# Fitting a nanobody to a DUF4143 domain

How does a binder cover a greasy surface that has charges around it? The target, a DUF4143 domain-containing protein from Bacteroidota, offers helical leucines and aromatic rings alongside a glutamate and strands bearing polar side chains. Burying the hydrocarbon sheds water favorably, but any polar group buried with it needs a new partner.

Target: MQSSAEVDILYPHQGIVIPIEIKSGSTGSLKSLHQFIDVSDHPYAIRMYAGKFNLERAMTPGKKPYLLLNLPYYLGTLLPLYAEWLITQKL

Starting nanobody (VHH): QVQLVETGGGLVQAGGSLRLSCAASGSTSNIEIMGWFRQAPGKEREFVATIQWRSGSTYYADSVKGRFTISRDNGKNMVYLQMHSLKPEDTAIYYCAAVDISVRDPNYPSEYWGQGTQVTVSS

Backbone model:
């Protein structure tokens, strides 16, 4: 059973499923998100949290590169816009 | 900062068409994506359509797909929402939104909203 802070939000966008992790702060495990990305055919993920907006070039423990959008909660209404922007970004 | 002004709203019969415009002015050089949202009475603001400024890539809410088209004027700070086959359920205040993706400084706003334009679709 996963913890309450893990990836339970699967966001369909433009024919792919973007994993979204919701965190209470800027710290915490991304283990479930990394497991999802490791088996995905796309490199996009979102973390919604209480920190600053940031597009991070990250790597899973399995050494798969991906793009992590760190999205402040107050921008959540604009998620469709940020998801569309995100999928046009390249590694 | 950025100012957004919507125009083109009004009263239209079901099945009719309207074209909304959104003009962006001010410090617009870092605006990367724009979109439309709407809010009907007693409901939360909902997404309608978005366009990536440089690529022209578009994305639509399922409820408007095939009926609405978002576009931009080449070389201008204008975004349009062409609405066809309008239904009473499309009645709402329509808001233009713009986001500044290239700014990563927490001291600057990253989202901008217009004041909205009313669209009313009568049966």

Numbering is sequential along each chain, rather than by an antibody scheme. All structures and binding effects here are calculated, and none is measured. Each round makes substitutions in the nanobody and compares the result with the parent, the best design up to that point.

## Round 1

Q: What happens with Q52R in CDR2 and I101V in CDR3?

A: The variant is predicted to bind worse. In the parent, Q52 rests against target W85 and T88, while I101 meets target F53, Y82 and W85. The variant cannot be placed reliably, so its contacts are unknown. Shortening I101 may weaken that aromatic contact, but the substitutions cannot be separated. The starting design remains the parent.

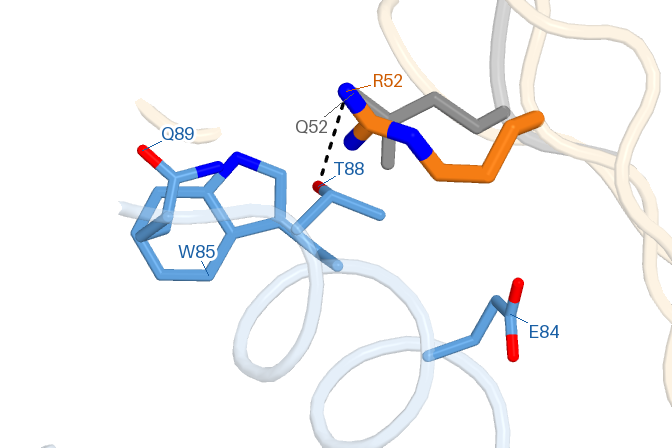
Q52R beside target E84, W85 and T88, with the old side chain gray, the new one orange and target residues blue. Only one of the repeated predictions is pictured each time, with dashes for its possible hydrogen bonds; some don't hold up in repeat predictions, and the text doesn't count them.

## Round 2

Q: What do V103S and E111L, both in CDR3, do?

A: Predicted binding is far better. Position 103 makes no lasting contact before or after. E111 lies against target L75 and L78, whereas L111 only grazes target L78, L81 and Y82. The pose shifts, and binder Q52 gains a hydrogen bond to target E84. Removing a charge from among leucines plausibly helps, though V103S may contribute. Both substitutions are carried forward.

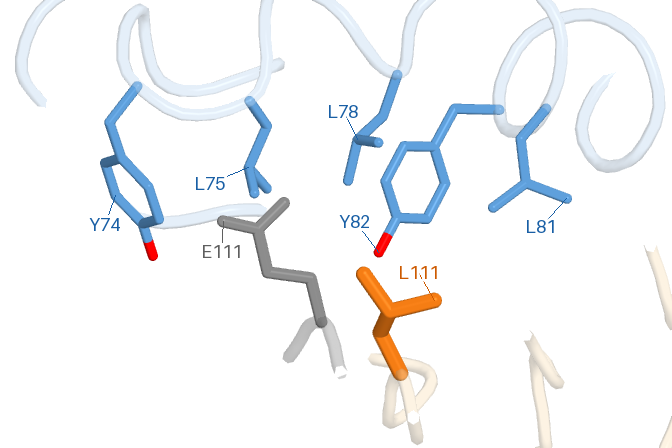
E111L near target L75, L78, L81 and Y82.

## Round 3

Q: How does V99L in CDR3 fare?

A: It is predicted to bind better. In the current pose, V99 touches target L81 and W85. Leucine keeps both and also reaches target Y82, so its extra carbon probably fills this hydrophobic patch more completely. V99L joins the parent.

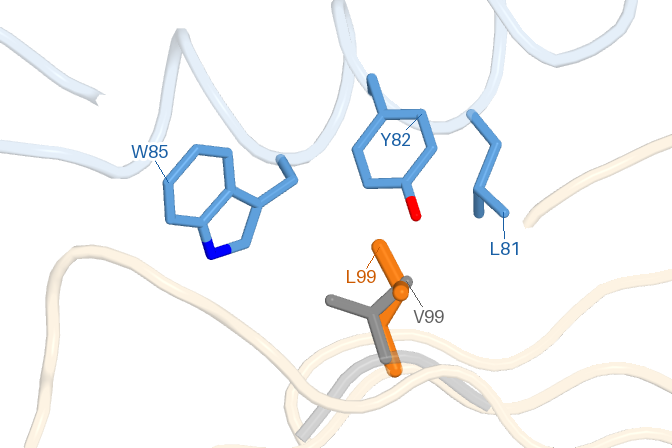
V99L with target L81, Y82 and W85.

## Round 4

Q: What about lengthening a CDR3 amide with N107Q?

A: Predicted binding is about the same. N107 leans on target L55 and hydrogen bonds to target R57. Glutamine only skims these and target F53 and W85. The hydrogen bond seems to be worth little, or else is compensated. The parent keeps N107.

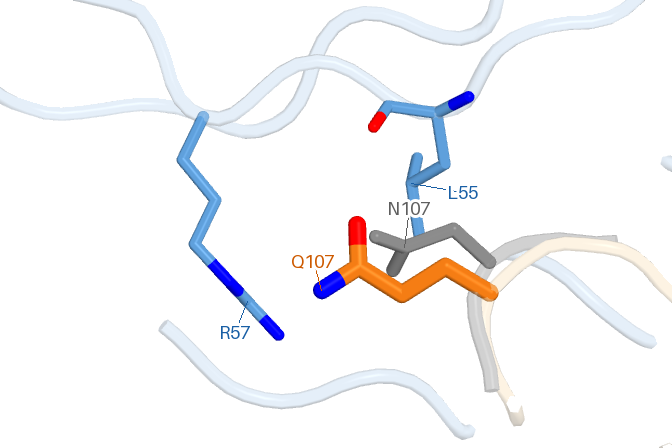
N107Q beside target L55 and R57.

## Round 5

Q: What does Q52H do in CDR2?

A: This design is predicted to bind worse. Like glutamine, histidine hydrogen bonds to target E84 and lies against E84 and T88. The contacts do not explain the loss, although a rigid ring may fit less comfortably than a flexible chain. Q52 stays.

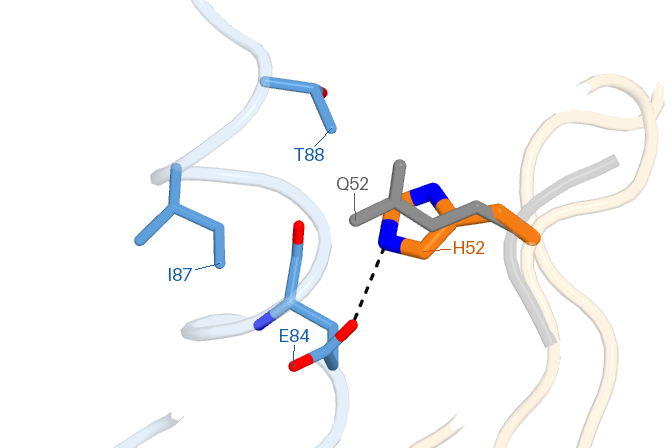
Q52H near target E84, I87 and T88.

## Round 6

Q: And Q52R on its own?

A: Binding is predicted to be essentially unchanged. Arginine replaces the hydrogen bond to target E84 with a salt bridge, keeps target T88 and adds target I87. The cost of pulling water off the charges may cancel the gain. This casts suspicion on I101V in round 1, though that parent was different. The substitution is not kept.

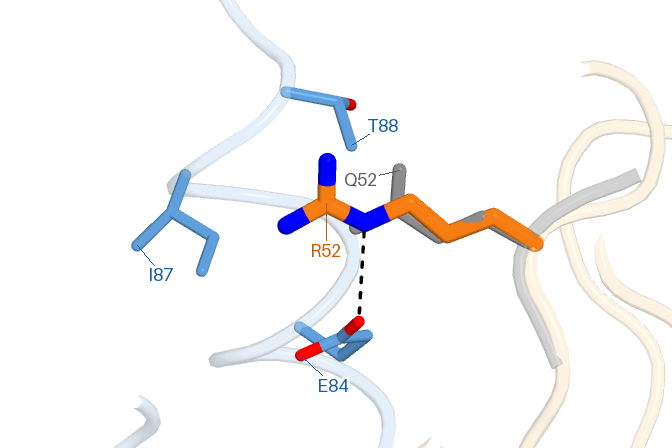
Q52R near target E84, I87 and T88.

## Round 7

Q: What follows from N107W and P109R in CDR3?

A: The pair is predicted to bind far worse. W107 gives up target L55 and R57 and merely brushes target F53. P109 sits against target F53 and W85, but R109 finds no lasting partner. Binder Y108 loses F53 too. The loop seems to lose its fit, through either substitution or both, and the parent stands.

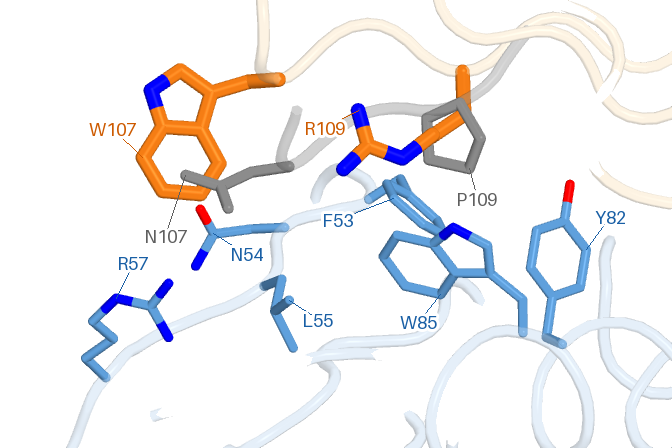
N107W and P109R with target F53, L55, R57 and W85.

## Round 8

Q: What if Q52R is combined with L111E in CDR3?

A: The prediction is far worse binding. R52 again forms its salt bridge with target E84. E111 replaces leucine's light touch with contact to target L75, L78 and Y82, including a hydrogen bond to Y82, while binder L99 loses target W85. Because Q52R alone is neutral on this parent, the loss points to L111E. The hydrogen bond probably cannot repay placing a carboxylate among leucines. Neither substitution is kept.

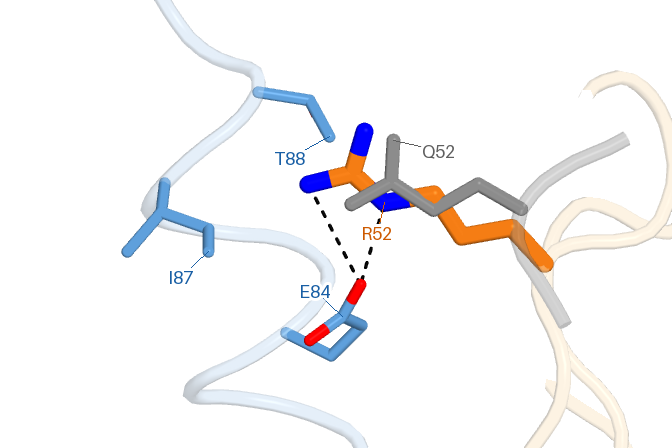
Q52R beside target E84, I87 and T88.

## Round 9

Q: How do T50D in CDR2 and L111K in CDR3 fare?

A: Together they are predicted to bind far worse. D50 keeps threonine's contact with target L81 but brings a negative charge close to target E84. K111 lies along target Y74, L75 and L78, hydrogen bonding to the Y74 backbone. The pose shifts, and binder N107 loses target L55 and R57. Repulsion at position 50 and a poorly solvated charge at 111 are both plausible causes. The parent is unchanged.

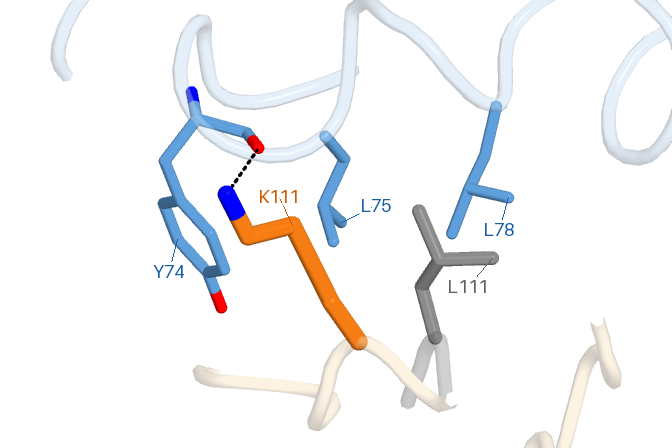
L111K near target Y74, L75 and L78, with the old binder laid onto the new pose.

## Round 10

Q: What comes of T58E in CDR2 with L99M in CDR3?

A: Predicted binding hardly moves. Position 58 hydrogen bonds to target Q14 through its backbone, which glutamate does equally well. Methionine covers target L81, Y82 and W85 as leucine does, so it appears to be a workable hydrophobic alternative. The parent keeps T58 and L99.

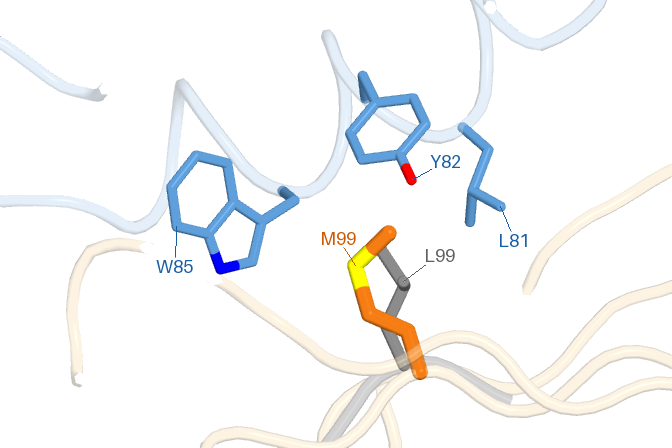
L99M with target L81, Y82 and W85.

## Round 11

Q: What do I33K in CDR1 and L99V in CDR3 do?

A: The variant is predicted to bind far worse. In the parent, I33 covers target L81, E84 and W85, next to the patch under L99. No trustworthy pose emerges for the variant. L99V undoes the gain of round 3, and lysine may add a penalty by placing a charge against L81 and W85. Both are discarded.

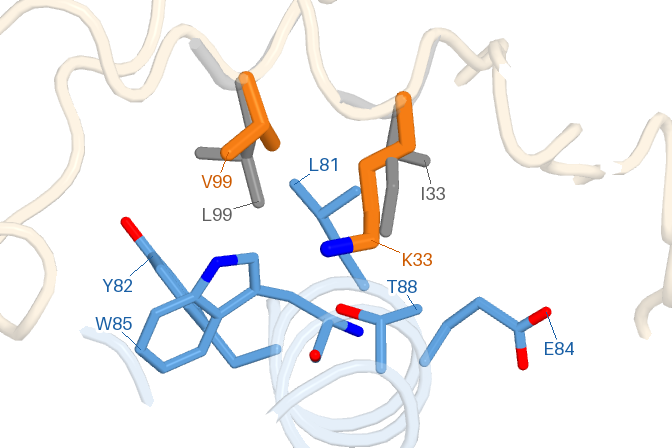
I33K and L99V near target L81, Y82, E84 and W85, with the variant laid onto the earlier design's pose.

## Round 12

Q: What about E32D in CDR1 with L111F in CDR3?

A: Far worse binding is predicted. E32 has no persistent contact, and D32 only grazes target W85. F111 settles against target L78, while binder E44 loses target T77 and binder N107 loses its hydrogen bond to target R57. A bulky ring may unsettle the fit despite being hydrophobic, though E32D cannot be ruled out. The parent stands.

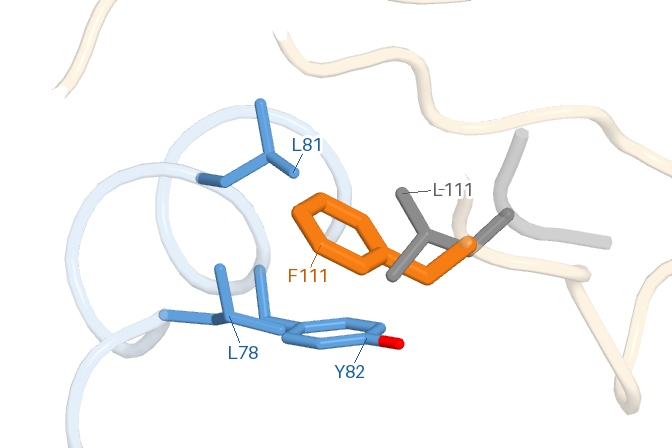
L111F beside target L78, L81 and Y82.

## Round 13

Q: How does the binder respond to Y59L in CDR2 and L111Y in CDR3?

A: It is predicted to bind far worse. Y59 lies against target H13 and Q14, which leucine scarcely reaches. Y111 contacts target Y74, L75 and L78, while binder L99 loses target W85. Too little side chain at 59, too much at 111, or both could be responsible. Neither is carried forward.

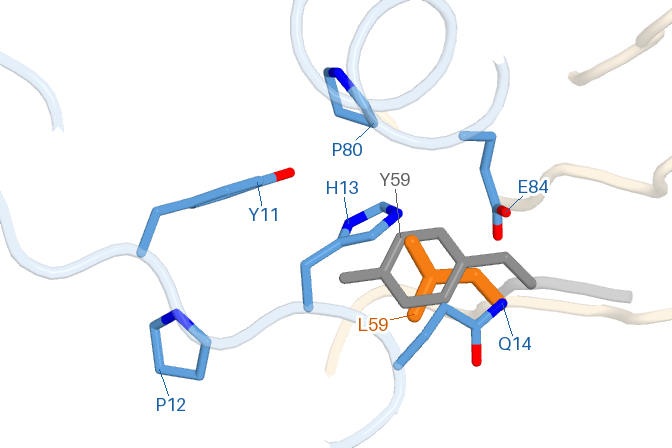
Y59L near target H13, Q14 and E84.

## Round 14

Q: What happens with T50M and Y59W, both in CDR2?

A: Predicted binding is far worse. M50 keeps target L81 and extends to target P80 and E84. W59 holds target H13 but loses Q14. Binder T58 also loses its backbone hydrogen bond to Q14, and binder F37 loses L81. The added bulk may push this face out of register, though neither substitution is tested alone. The parent is retained.

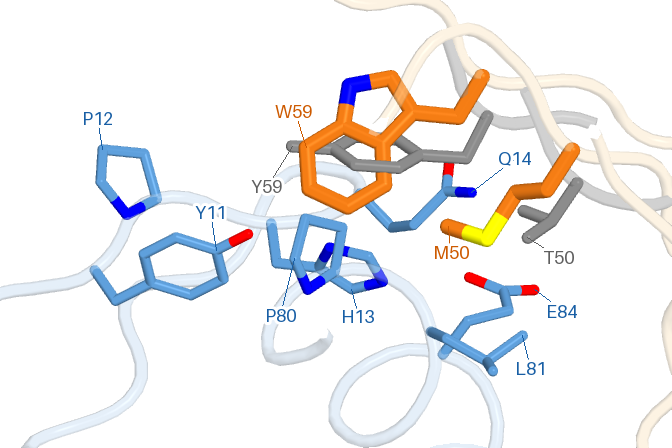
Y59W and T50M with target H13, Q14, P80, L81 and E84.

## Round 15

Q: What does P109V do in CDR3?

A: The design is predicted to bind worse. Valine keeps target F53 but loses proline's contact with target W85. Binder Y108 loses F53, and binder N107 trades its contacts for a hydrogen bond to the backbone of target L55. Proline probably both fits the aromatic rings and holds the loop in shape. P109 stays.

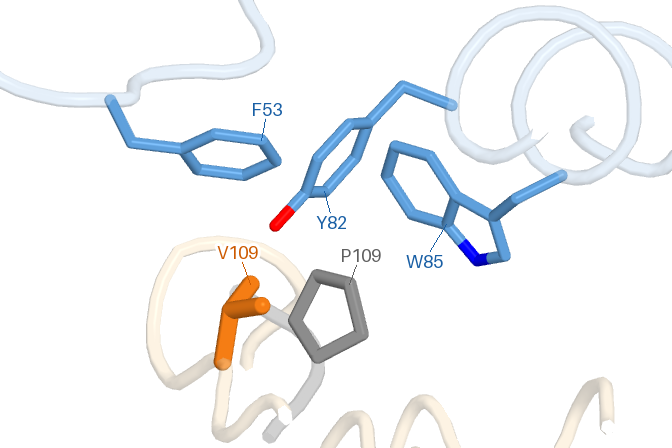
P109V near target F53, Y82 and W85.

## Round 16

Q: And L99P with Y108F, both in CDR3?

A: Worse binding is predicted for this pair. P99 touches target L81 and Y82 but lacks leucine's reach to target W85. Position 108 moves from target F53 to target K52, and binder N107 loses target L55 and R57. A shorter side chain at 99 would fit the pattern of round 3, but Y108F may share the blame. The parent is unchanged.

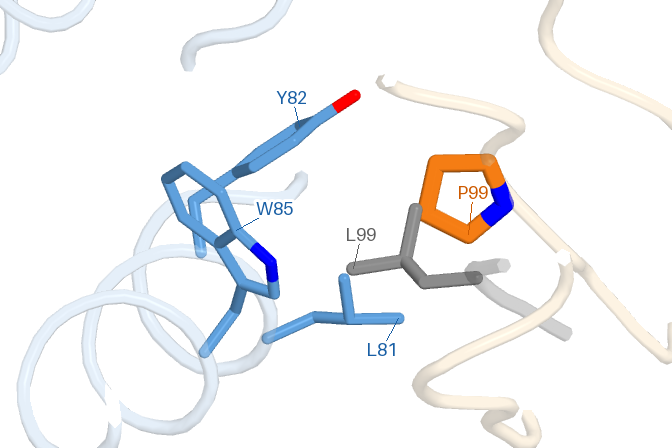
L99P with target L81, Y82 and W85.

## Round 17

Q: What comes of S57I in CDR2 with Y108D in CDR3?

A: This variant is predicted to bind better. Isoleucine, like serine, only brushes target Q14 and E84, and aspartate, like tyrosine, rests against target F53. These contacts do not explain the gain. Elsewhere, binder E32 now meets target W85, and binder N107 forms a backbone-to-backbone hydrogen bond with target L55, suggesting that the loops settle more favorably. Both substitutions are kept, with the credit unassigned.

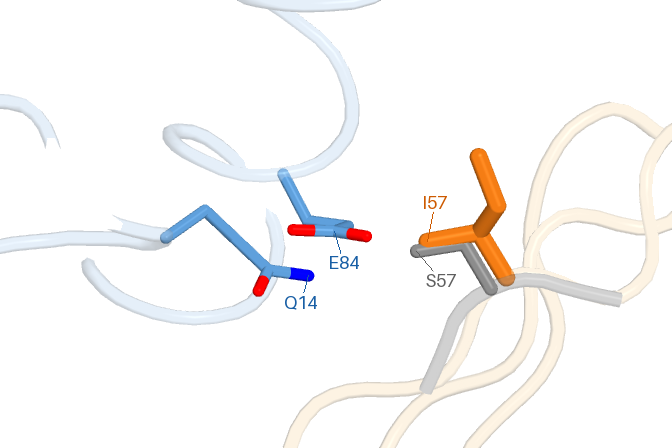
S57I beside target Q14 and E84.

## What this target wants

The best design comes from round 17 and carries S57I, V99L, V103S, Y108D and E111L. It is predicted to bind far better than the start, with a confidently modelled interface.

Final nanobody: QVQLVETGGGLVQAGGSLRLSCAASGSTSNIEIMGWFRQAPGKEREFVATIQWRSGITYYADSVKGRFTISRDNGKNMVYLQMHSLKPEDTAIYYCAALDISSRDPNDPSLYWGQGTQVTVSS

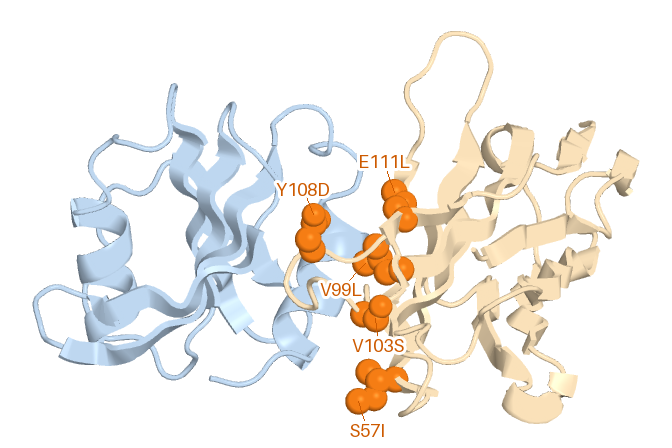
The final complex, with the target pale blue, the binder pale orange and side chains that differ from the start as orange spheres.

The predictions favor hydrophobic cover over target L78, L81, Y82 and W85. Binder I33 and leucine, or perhaps methionine, at 99 supply the center, with framework F37, F47 and W113 alongside. Proline at 109 suits target F53 and W85. Leucine is favored at 111 despite its light contact: every variant trading it for a charged or aromatic residue fares far worse, though always with a second substitution.

Around that core, the predictions favor glutamine or arginine at binder position 52 facing target E84, a small neutral residue at 50, and tyrosine at 59 against target H13 and Q14. Binder N107 meets target L55 and R57, where glutamine is also tolerated.

They argue against charge on the hydrophobic patch, an acid beside target E84, histidine at 52, shorter side chains at 99 and extra bulk at 50 and 59 together. A new hydrogen bond or salt bridge does not by itself mean better predicted binding.